# Refining an antibody Fv against a fibronectin type-III domain protein

The target was a fibronectin type-III domain-containing protein from Acidobacteriota.

Target sequence: MDELTPKQCEAIAQNHAIELRFTKPAGLTLEVWRREGDTTGWELIAATTRQRYVDRPTKPGQYYEYRTRAKKGEAVSDFSPSTVVYGK

Starting Fv, numbered sequentially along each chain: VH: DVQLQESGPSLVKPSQTLSLTCSVTGDSIDLIEGSWIRKFPGNRLEYMGYVDYDGDTFYNPSLKSRISITRDTSKNQYYLDLNSVTTEDTATYYCANEDLQYWGQGTLVTVSA VL: DIVLTQSPATLSVTPGNSVSLSCRASQSVDNYLHWYQQKSHESPRLLIKFASQRASGIPSRFSGSGSGTDFTLSINSVETEDFGMYFCQQNETDNLTFGGGTKLEIK

A model of the two together, with the target as the first chain:
Amino acid sequence: MDELTPKQCEAIAQNHAIELRFTKPAGLTLEVWRREGDTTGWELIAATTRQRYVDRPTKPGQYYEYRTRAKKGEAVSDFSPSTVVYGK
Amino acid sequence: DVQLQESGPSLVKPSQTLSLTCSVTGDSIDLIEGSWIRKFPGNRLEYMGYVDYDGDTFYNPSLKSRISITRDTSKNQYYLDLNSVTTEDTATYYCANEDLQYWGQGTLVTVSA
Amino acid sequence: DIVLTQSPATLSVTPGNSVSLSCRASQSVDNYLHWYQQKSHESPRLLIKFASQRASGIPSRFSGSGSGTDFTLSINSVETEDFGMYFCQQNETDNLTFGGGTKLEIK
């Protein structure tokens, strides 16, 4: 599973949304985890096989942090490095 | 915010193609994917499939020979075509985003001679 | 296909009482099970995502539990606005499926 640990995702602020872009093998399921502050707990917000996910709605100026991990059956990888982005 | 709205005919004859449009406002479909879901009389929901932001599709195997989901990014629209319809295809049709958080209002399509 | 079986089909309750709605999957969906509410003439509304996480704006009287194959939606102290249809939905695979629904109605 370590070899399936995802790369850090790209996070792009859009109007009231954060676009996430992943680099991963096609068909691999990624869990997307978010927190809204560096002291808040992590929330699973999506599971996707695609190369993008858009988190909406998001608040202008709000701190967001995202990390991902791969899932294969019941097995999960380690989390990716996280990405910080502020809402737009 | 993202809004989706279905449009198309409310009555289709058996053996014809049912064609629906989903118009999206509040975001570009280059950034989201479009799903189609239908609700039969009796409250049964069926996922029909999606087209993603790269134009790749998934279709419910039960529909795979009859269904086509496409998009036009210049019009910010998704399309559903369902060929060779029968009365069993009478349903309310919804479009939704990839995680089914945002839904259109639904459009009832009746298949009748 | 992953079949989701909801029970009961209809649940009659007096406002103020609490209820639990069941959803059983034909195979494990881990925690990729979501709950929707649909009132007459409305589109489905997401209530609970990933088995137990309330969606934004959902009152705290709604809660979800379970993993694998057995899932429960609980409504603590049902209010008159809660009557309607409830569906579970899984996305463990790309072929998303829904349960048959539970109708929550006034007793």

All structures and binding effects described here are computed estimates that experiments would have to confirm.

## The VH loops facing target Arg50 and Arg52

Round 1 tested VH L31H + VH Y50K. VH Leu31 grazed target Glu19, Arg52 and Val54, while VH Tyr50 lay against target Arg50. The prediction was that binding would weaken if this pair was introduced. No reliable bound structure emerged, so contacts could not explain the loss.

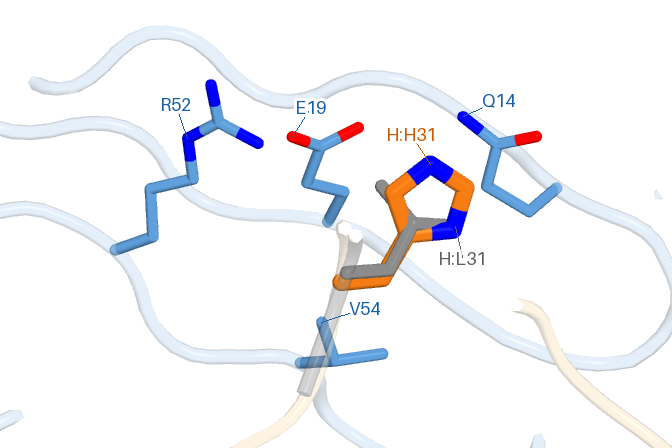
VH L31H overlaid on the earlier pose near target Gln14, Glu19, Arg52 and Val54, with the old side chain gray, the new one orange and target residues blue. These views use one predicted model apiece and draw its polar contacts as dashes; the text follows the consensus of the predictions, so the two can differ.

Round 2 tried VH I32R + VH Y53F. VH Ile32 brushed target Arg56, and VH Tyr53 rested on target Arg50 and Arg52, hydrogen-bonding to the backbone of Gln51 and Arg52. With these mutations, the Fv was predicted to grip far worse. It could not be placed with confidence. A longer, positive side chain beside target Arg56 may have fitted poorly, but neither mutation was isolated.

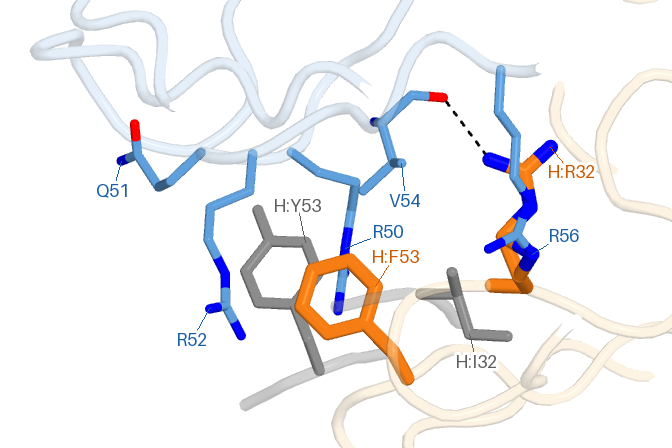
VH I32R + VH Y53F with target Arg50, Gln51, Arg52 and Arg56.

## VL and the target strand from Glu43 to Ala47

Round 3 introduced VL A55L + VL N91Q, replacing residues that had no stable contact with the target. Computed binding with this pair improved, and both were kept. VL Gln91 hydrogen-bonded to the backbone of target Ala47. Glutamine's extra methylene probably brought the amide within reach, although VL Leu55 may have helped indirectly.

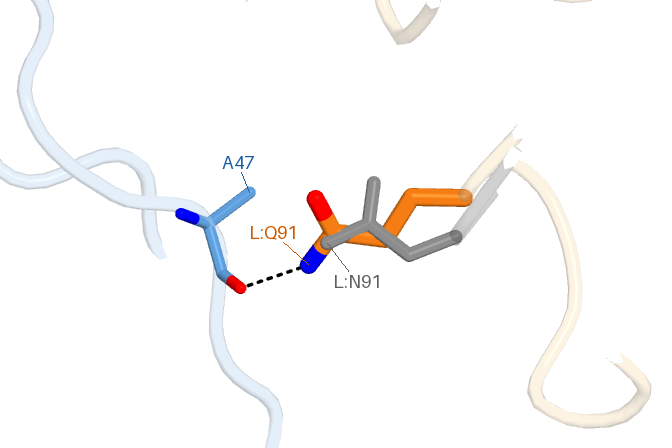
VL N91Q with target Ala47.

Round 4 made the framework mutation VL K49R, where lysine had only skimmed target Glu43, Leu44 and Ile45. Incorporating it was predicted to boost affinity, and it was carried forward. VL Arg49 formed a salt bridge with target Glu43, leaned on Ile45 and hydrogen-bonded to that residue's backbone. Arginine's broad guanidinium group can serve several partners, which apparently outweighed its closeness to the positive target Arg34 and a lost bridge between VH Glu33 and target Arg50.

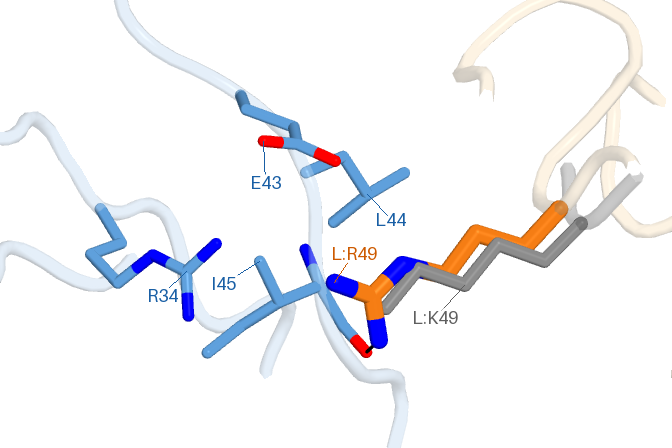
VL K49R with target Arg34, Glu43, Leu44 and Ile45.

Round 5, VH L31D + VL R49L, replaced that arginine along with the leucine lying loosely by target Glu19, Arg52 and Val54. Following these mutations, the target was expected to be bound worse than by the best design so far. VH Asp31 bridged to target Arg52 and the VH Glu33 bridge returned, but VL Leu49 made no lasting contact. The VH gains seemingly could not repay the loss around target Glu43 and Ile45.

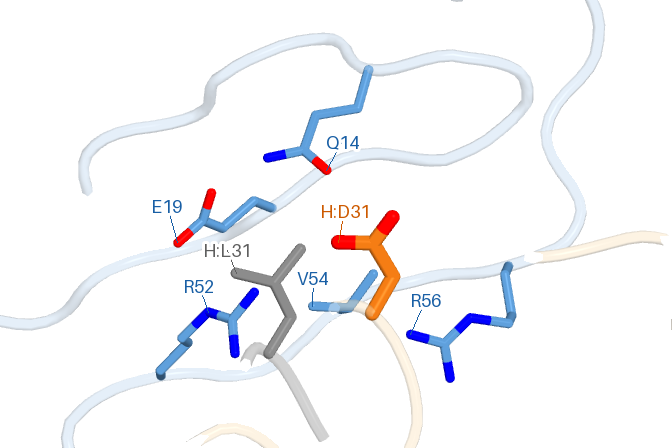
VH L31D with target Glu19, Arg52, Val54 and Arg56.

Round 6 combined VH D99Q + VL F50W. VH Asp99 hydrogen-bonded to target Tyr53, and VL Phe50 covered target Leu44 through Ala47. According to the model, the pair likely diminished binding. Both replacements kept those contacts and added to them, but VL Arg49 lost its bridge to target Glu43 and VH Tyr102 left target Arg56. The larger side chains may have gained locally at their neighbors' expense.

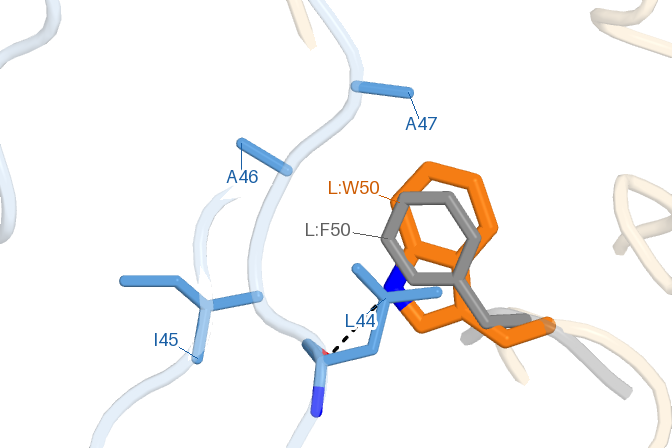
VL F50W with target Leu44, Ile45, Ala46 and Ala47.

## The first and second CDR loops of both chains

Round 7 tested VH D54G + VL Y32F. VH Asp54 had no settled target partner, whereas VL Tyr32 hydrogen-bonded to target Glu31 and sat against Ala47 and Lys71. If both were introduced, binding was predicted to weaken greatly. VL Phe32 retained the packing but lacked the hydroxyl for the hydrogen bond, a plausible cause. VH contacts also shifted, so this round alone could not clear the glycine.

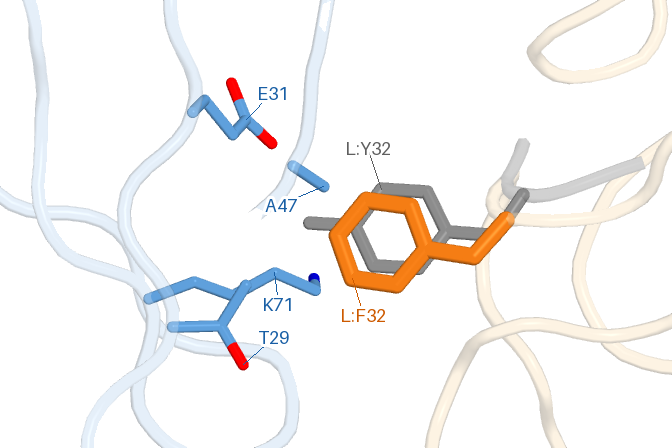
VL Y32F with target Thr29, Glu31, Ala47 and Lys71.

Round 8 made VH Y53D, removing the tyrosine that touched target Arg50 and Arg52 and bonded to the nearby backbone. With it, the modelled Fv gripped the target about the same, and the mutation was not kept. VH Asp53 formed salt bridges with both arginines, suggesting that charge pairing roughly replaced what tyrosine had supplied.

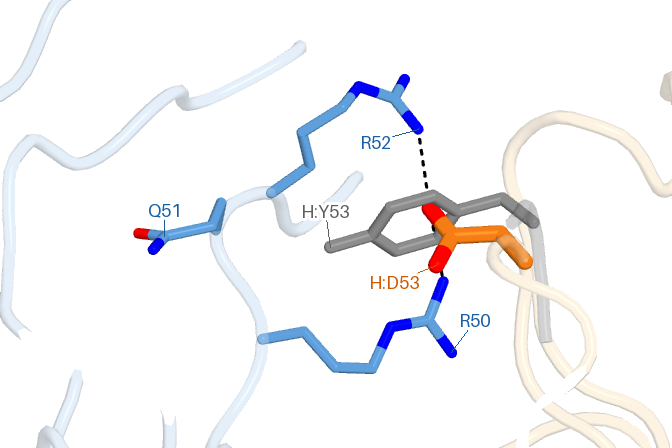
VH Y53D with target Arg50, Gln51 and Arg52.

Round 9 paired VH D54S + VL R54I. VH Asp54 still lacked a stable contact, and VL Arg54 only brushed target Glu43. Predicted binding with these mutations improved, making this the best design so far. Neither new residue engaged the target steadily, so local contacts did not explain the gain. The effect may have been indirect: VH Leu31 now touched target Gln14 and made a backbone hydrogen bond to Arg56, against which VH Ile32 also settled.

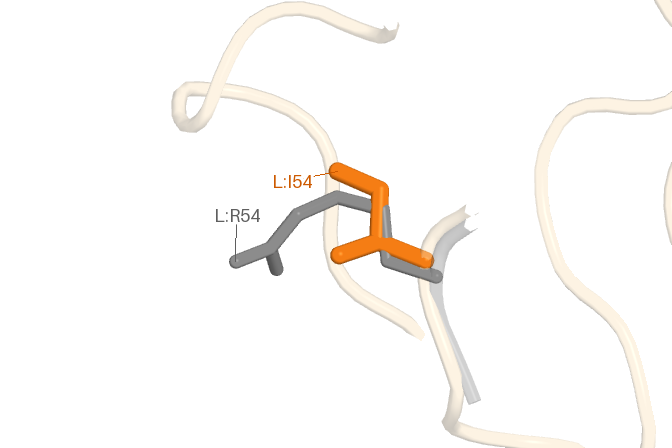
VL R54I, with no target residue close enough to be drawn.

Round 10 tried VH I32L + VL N31D. VH Ile32 lay against target Arg56, and VL Asn31 grazed target Leu44. Incorporating the pair sharply reduced computed affinity. Without a dependable bound structure, it remained unclear whether the altered branching or the added charge was responsible.

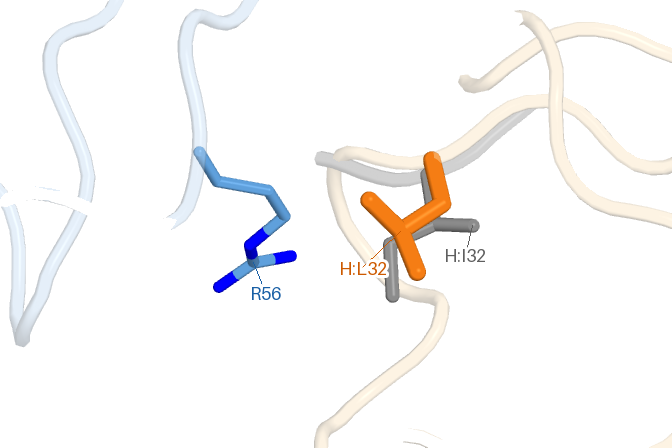
VH I32L with target Arg56.

Round 11 introduced VH S54D + VH D56N at positions with no persistent target contact. Following this change, the target was predicted to be bound better than by the best design so far, and both mutations were adopted. The restored VH Asp54 now bridged to target Arg52, while VH Asn56 stayed unengaged. VH Leu31 and VH Tyr53 also closed onto target Val54. Removing a nearby negative charge may have let the aspartate take up a more useful position than before.

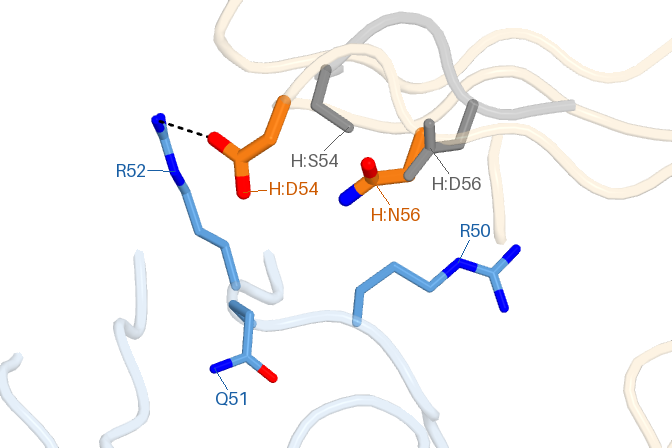
VH S54D + VH D56N with target Arg50, Gln51 and Arg52.

## The VL contacts around target Glu31 and Lys71

Round 12 tested VL Y32V + VL Q91G. VL Tyr32 hydrogen-bonded to target Glu31 and nestled against it, Ala47 and Lys71, while VL Gln91 bonded to the backbone of target Ala47. From what the model said, the pair likely diminished binding severely. VL Val32 scarcely reached target Lys71, and VL Gly91 made no stable contact. Both were probably too small to span the gap.

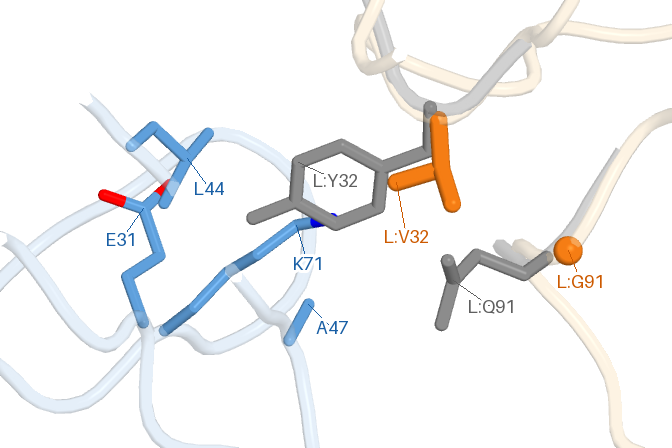
VL Y32V + VL Q91G with target Glu31, Ala47 and Lys71.

Round 13, VH D52K + VL Y32N, changed the same tyrosine and an aspartate resting on target Arg50. Binding was expected to weaken greatly if these were introduced. No trustworthy complex was obtained. Losing the ring and placing lysine beside an arginine were both plausible costs, but they could not be separated.

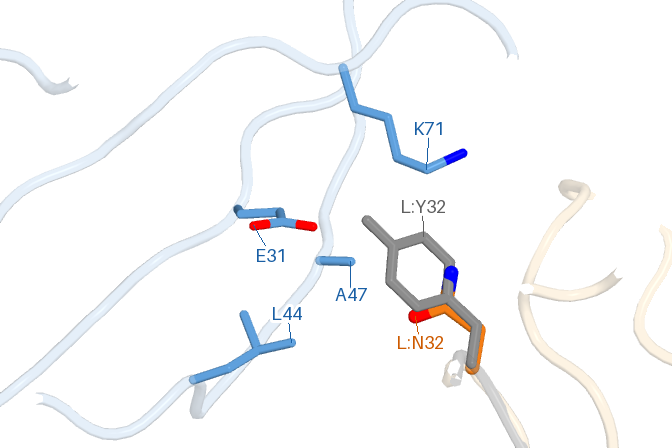
VL Y32N overlaid on the earlier pose near target Glu31, Ala47 and Lys71.

Round 14 made VL Y32F alone, deleting just the hydroxyl of the tyrosine bonded to target Glu31. With this mutation, the Fv was predicted to grip far worse. The ring still touched target Glu31, Ala47 and Lys71, but the hydrogen bond vanished, and VH Glu98 lost its contacts with target Thr48 and Arg50. This isolated the hydroxyl's importance and suggested that its bond helped seat the whole Fv.

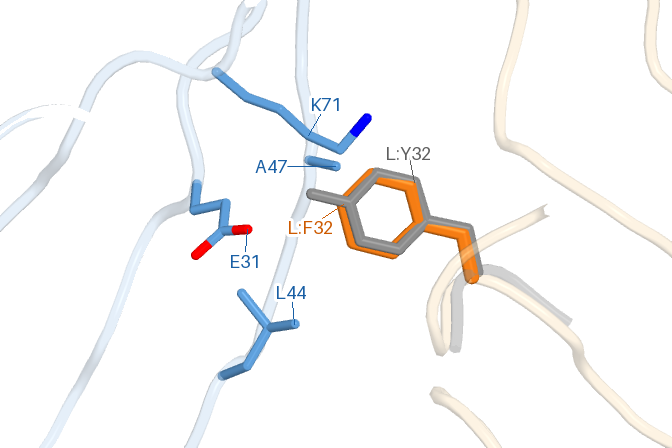
VL Y32F with target Glu31, Leu44, Ala47 and Lys71.

## Packing along the target's strands and at Arg56

Round 15 combined VH Y53H + VH Y102T. VH Tyr53 lay on target Arg52 and Val54, and VH Tyr102 on target Arg56. Computed binding with the pair worsened markedly. VH His53 held only target Arg52, VH Thr102 disengaged, and VH Leu31 lost contacts too. The smaller side chains probably offered too little surface, though each mutation's share was unknown.

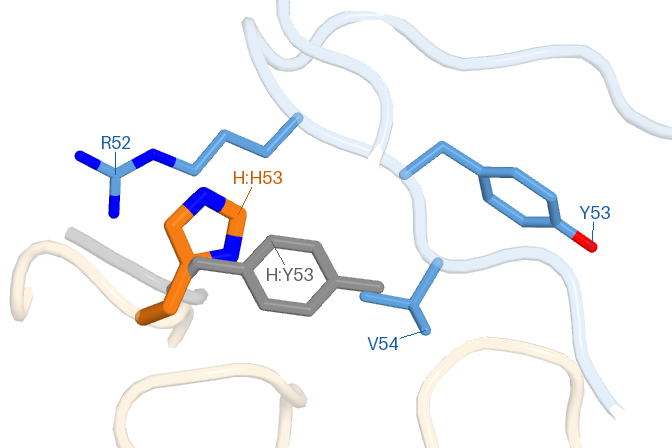
VH Y53H with target Arg52, Tyr53 and Val54.

Round 16 tried VL Y32R + VL F50I, replacing the tyrosine at target Glu31, Ala47 and Lys71 and the phenylalanine over target Leu44 through Ala47. Incorporating both was predicted to reduce affinity steeply. VL Arg32 touched only target Ala47, without pairing with Glu31, and VL Ile50 no longer reached target Ala47. A complementary charge apparently could not reproduce the tyrosine's geometry, and the shorter isoleucine may have added to the loss.

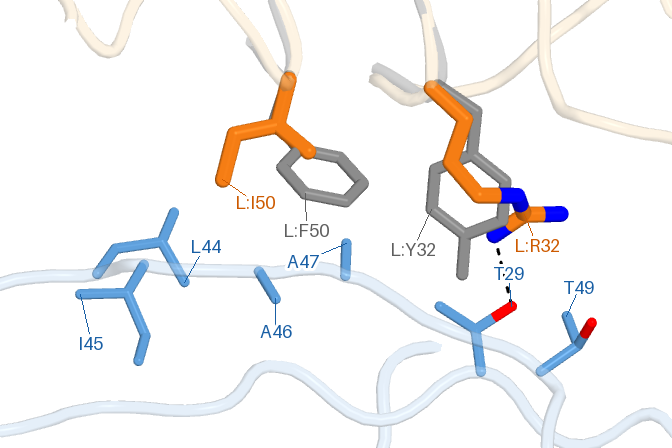
VL Y32R + VL F50I near target Leu44, Ile45, Ala46 and Ala47, with the old binder overlaid on the new pose.

Round 17 made VL R49M, where arginine bridged to target Glu43, touched Ile45 and sat near Arg34. Following this mutation, the target was expected to be bound far worse than by the best design so far. VL Met49 kept the packing but lost the salt bridge, and VH Asp54 lost its bridge to target Arg52. Together with the lysine and leucine results, this suggested that the site needed arginine's combination of charge, reach and hydrogen bonding.

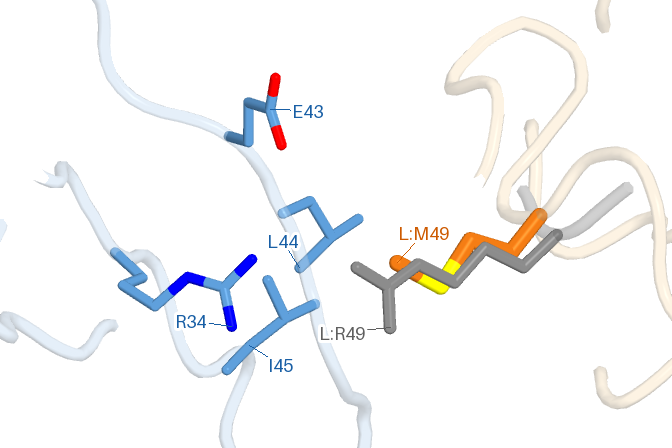
VL R49M with target Arg34, Glu43, Leu44 and Ile45.

## The whole interface

The best design overall came from round 11 and was predicted to bind far better than the starting Fv. It carried VH D56N + VL K49R + VL R54I + VL A55L + VL N91Q.

Final Fv: VH: DVQLQESGPSLVKPSQTLSLTCSVTGDSIDLIEGSWIRKFPGNRLEYMGYVDYDGNTFYNPSLKSRISITRDTSKNQYYLDLNSVTTEDTATYYCANEDLQYWGQGTLVTVSA VL: DIVLTQSPATLSVTPGNSVSLSCRASQSVDNYLHWYQQKSHESPRLLIRFASQILSGIPSRFSGSGSGTDFTLSINSVETEDFGMYFCQQQETDNLTFGGGTKLEIK

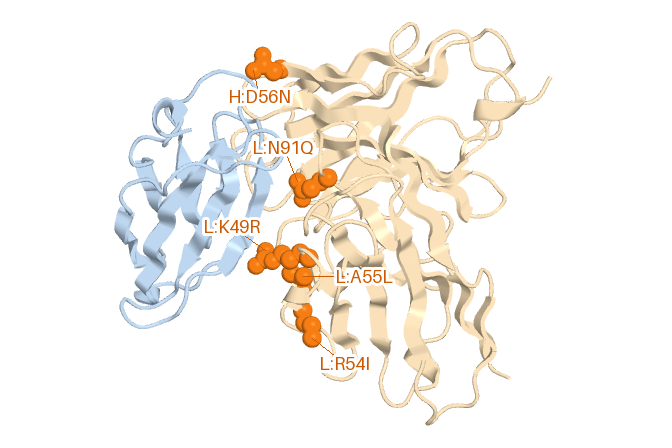
The final complex, with the target pale blue, the binder pale orange and side chains that differ from the start as orange spheres.

The predictions most clearly favored VL Tyr32, with its hydroxyl on target Glu31, and VL Arg49, paired with target Glu43. Evidence from paired mutations also supported the aromatic VL Phe50 over target Leu44 through Ala47 and the long amide of VL Gln91 at the target Ala47 backbone.

In VH, the favored design met the target's arginines with acids and rings. VH Glu33 and VH Glu98 bridged to target Arg50, VH Asp54 to target Arg52, and VH Asp27 to target Arg56. VH Tyr50, VH Tyr53 and VH Tyr102 lay against those arginines, with aspartate a comparable alternative at VH position 53. VH Leu31 and VH Ile32 added aliphatic packing.

The predictions argued against dropping the VL Tyr32 hydroxyl or putting a hydrophobic residue at VL position 49. Less directly, they discouraged shrinking the contacting rings, adding positive charge near target Arg50 or Arg56, and gaining a local contact at the cost of the bridge to target Glu43.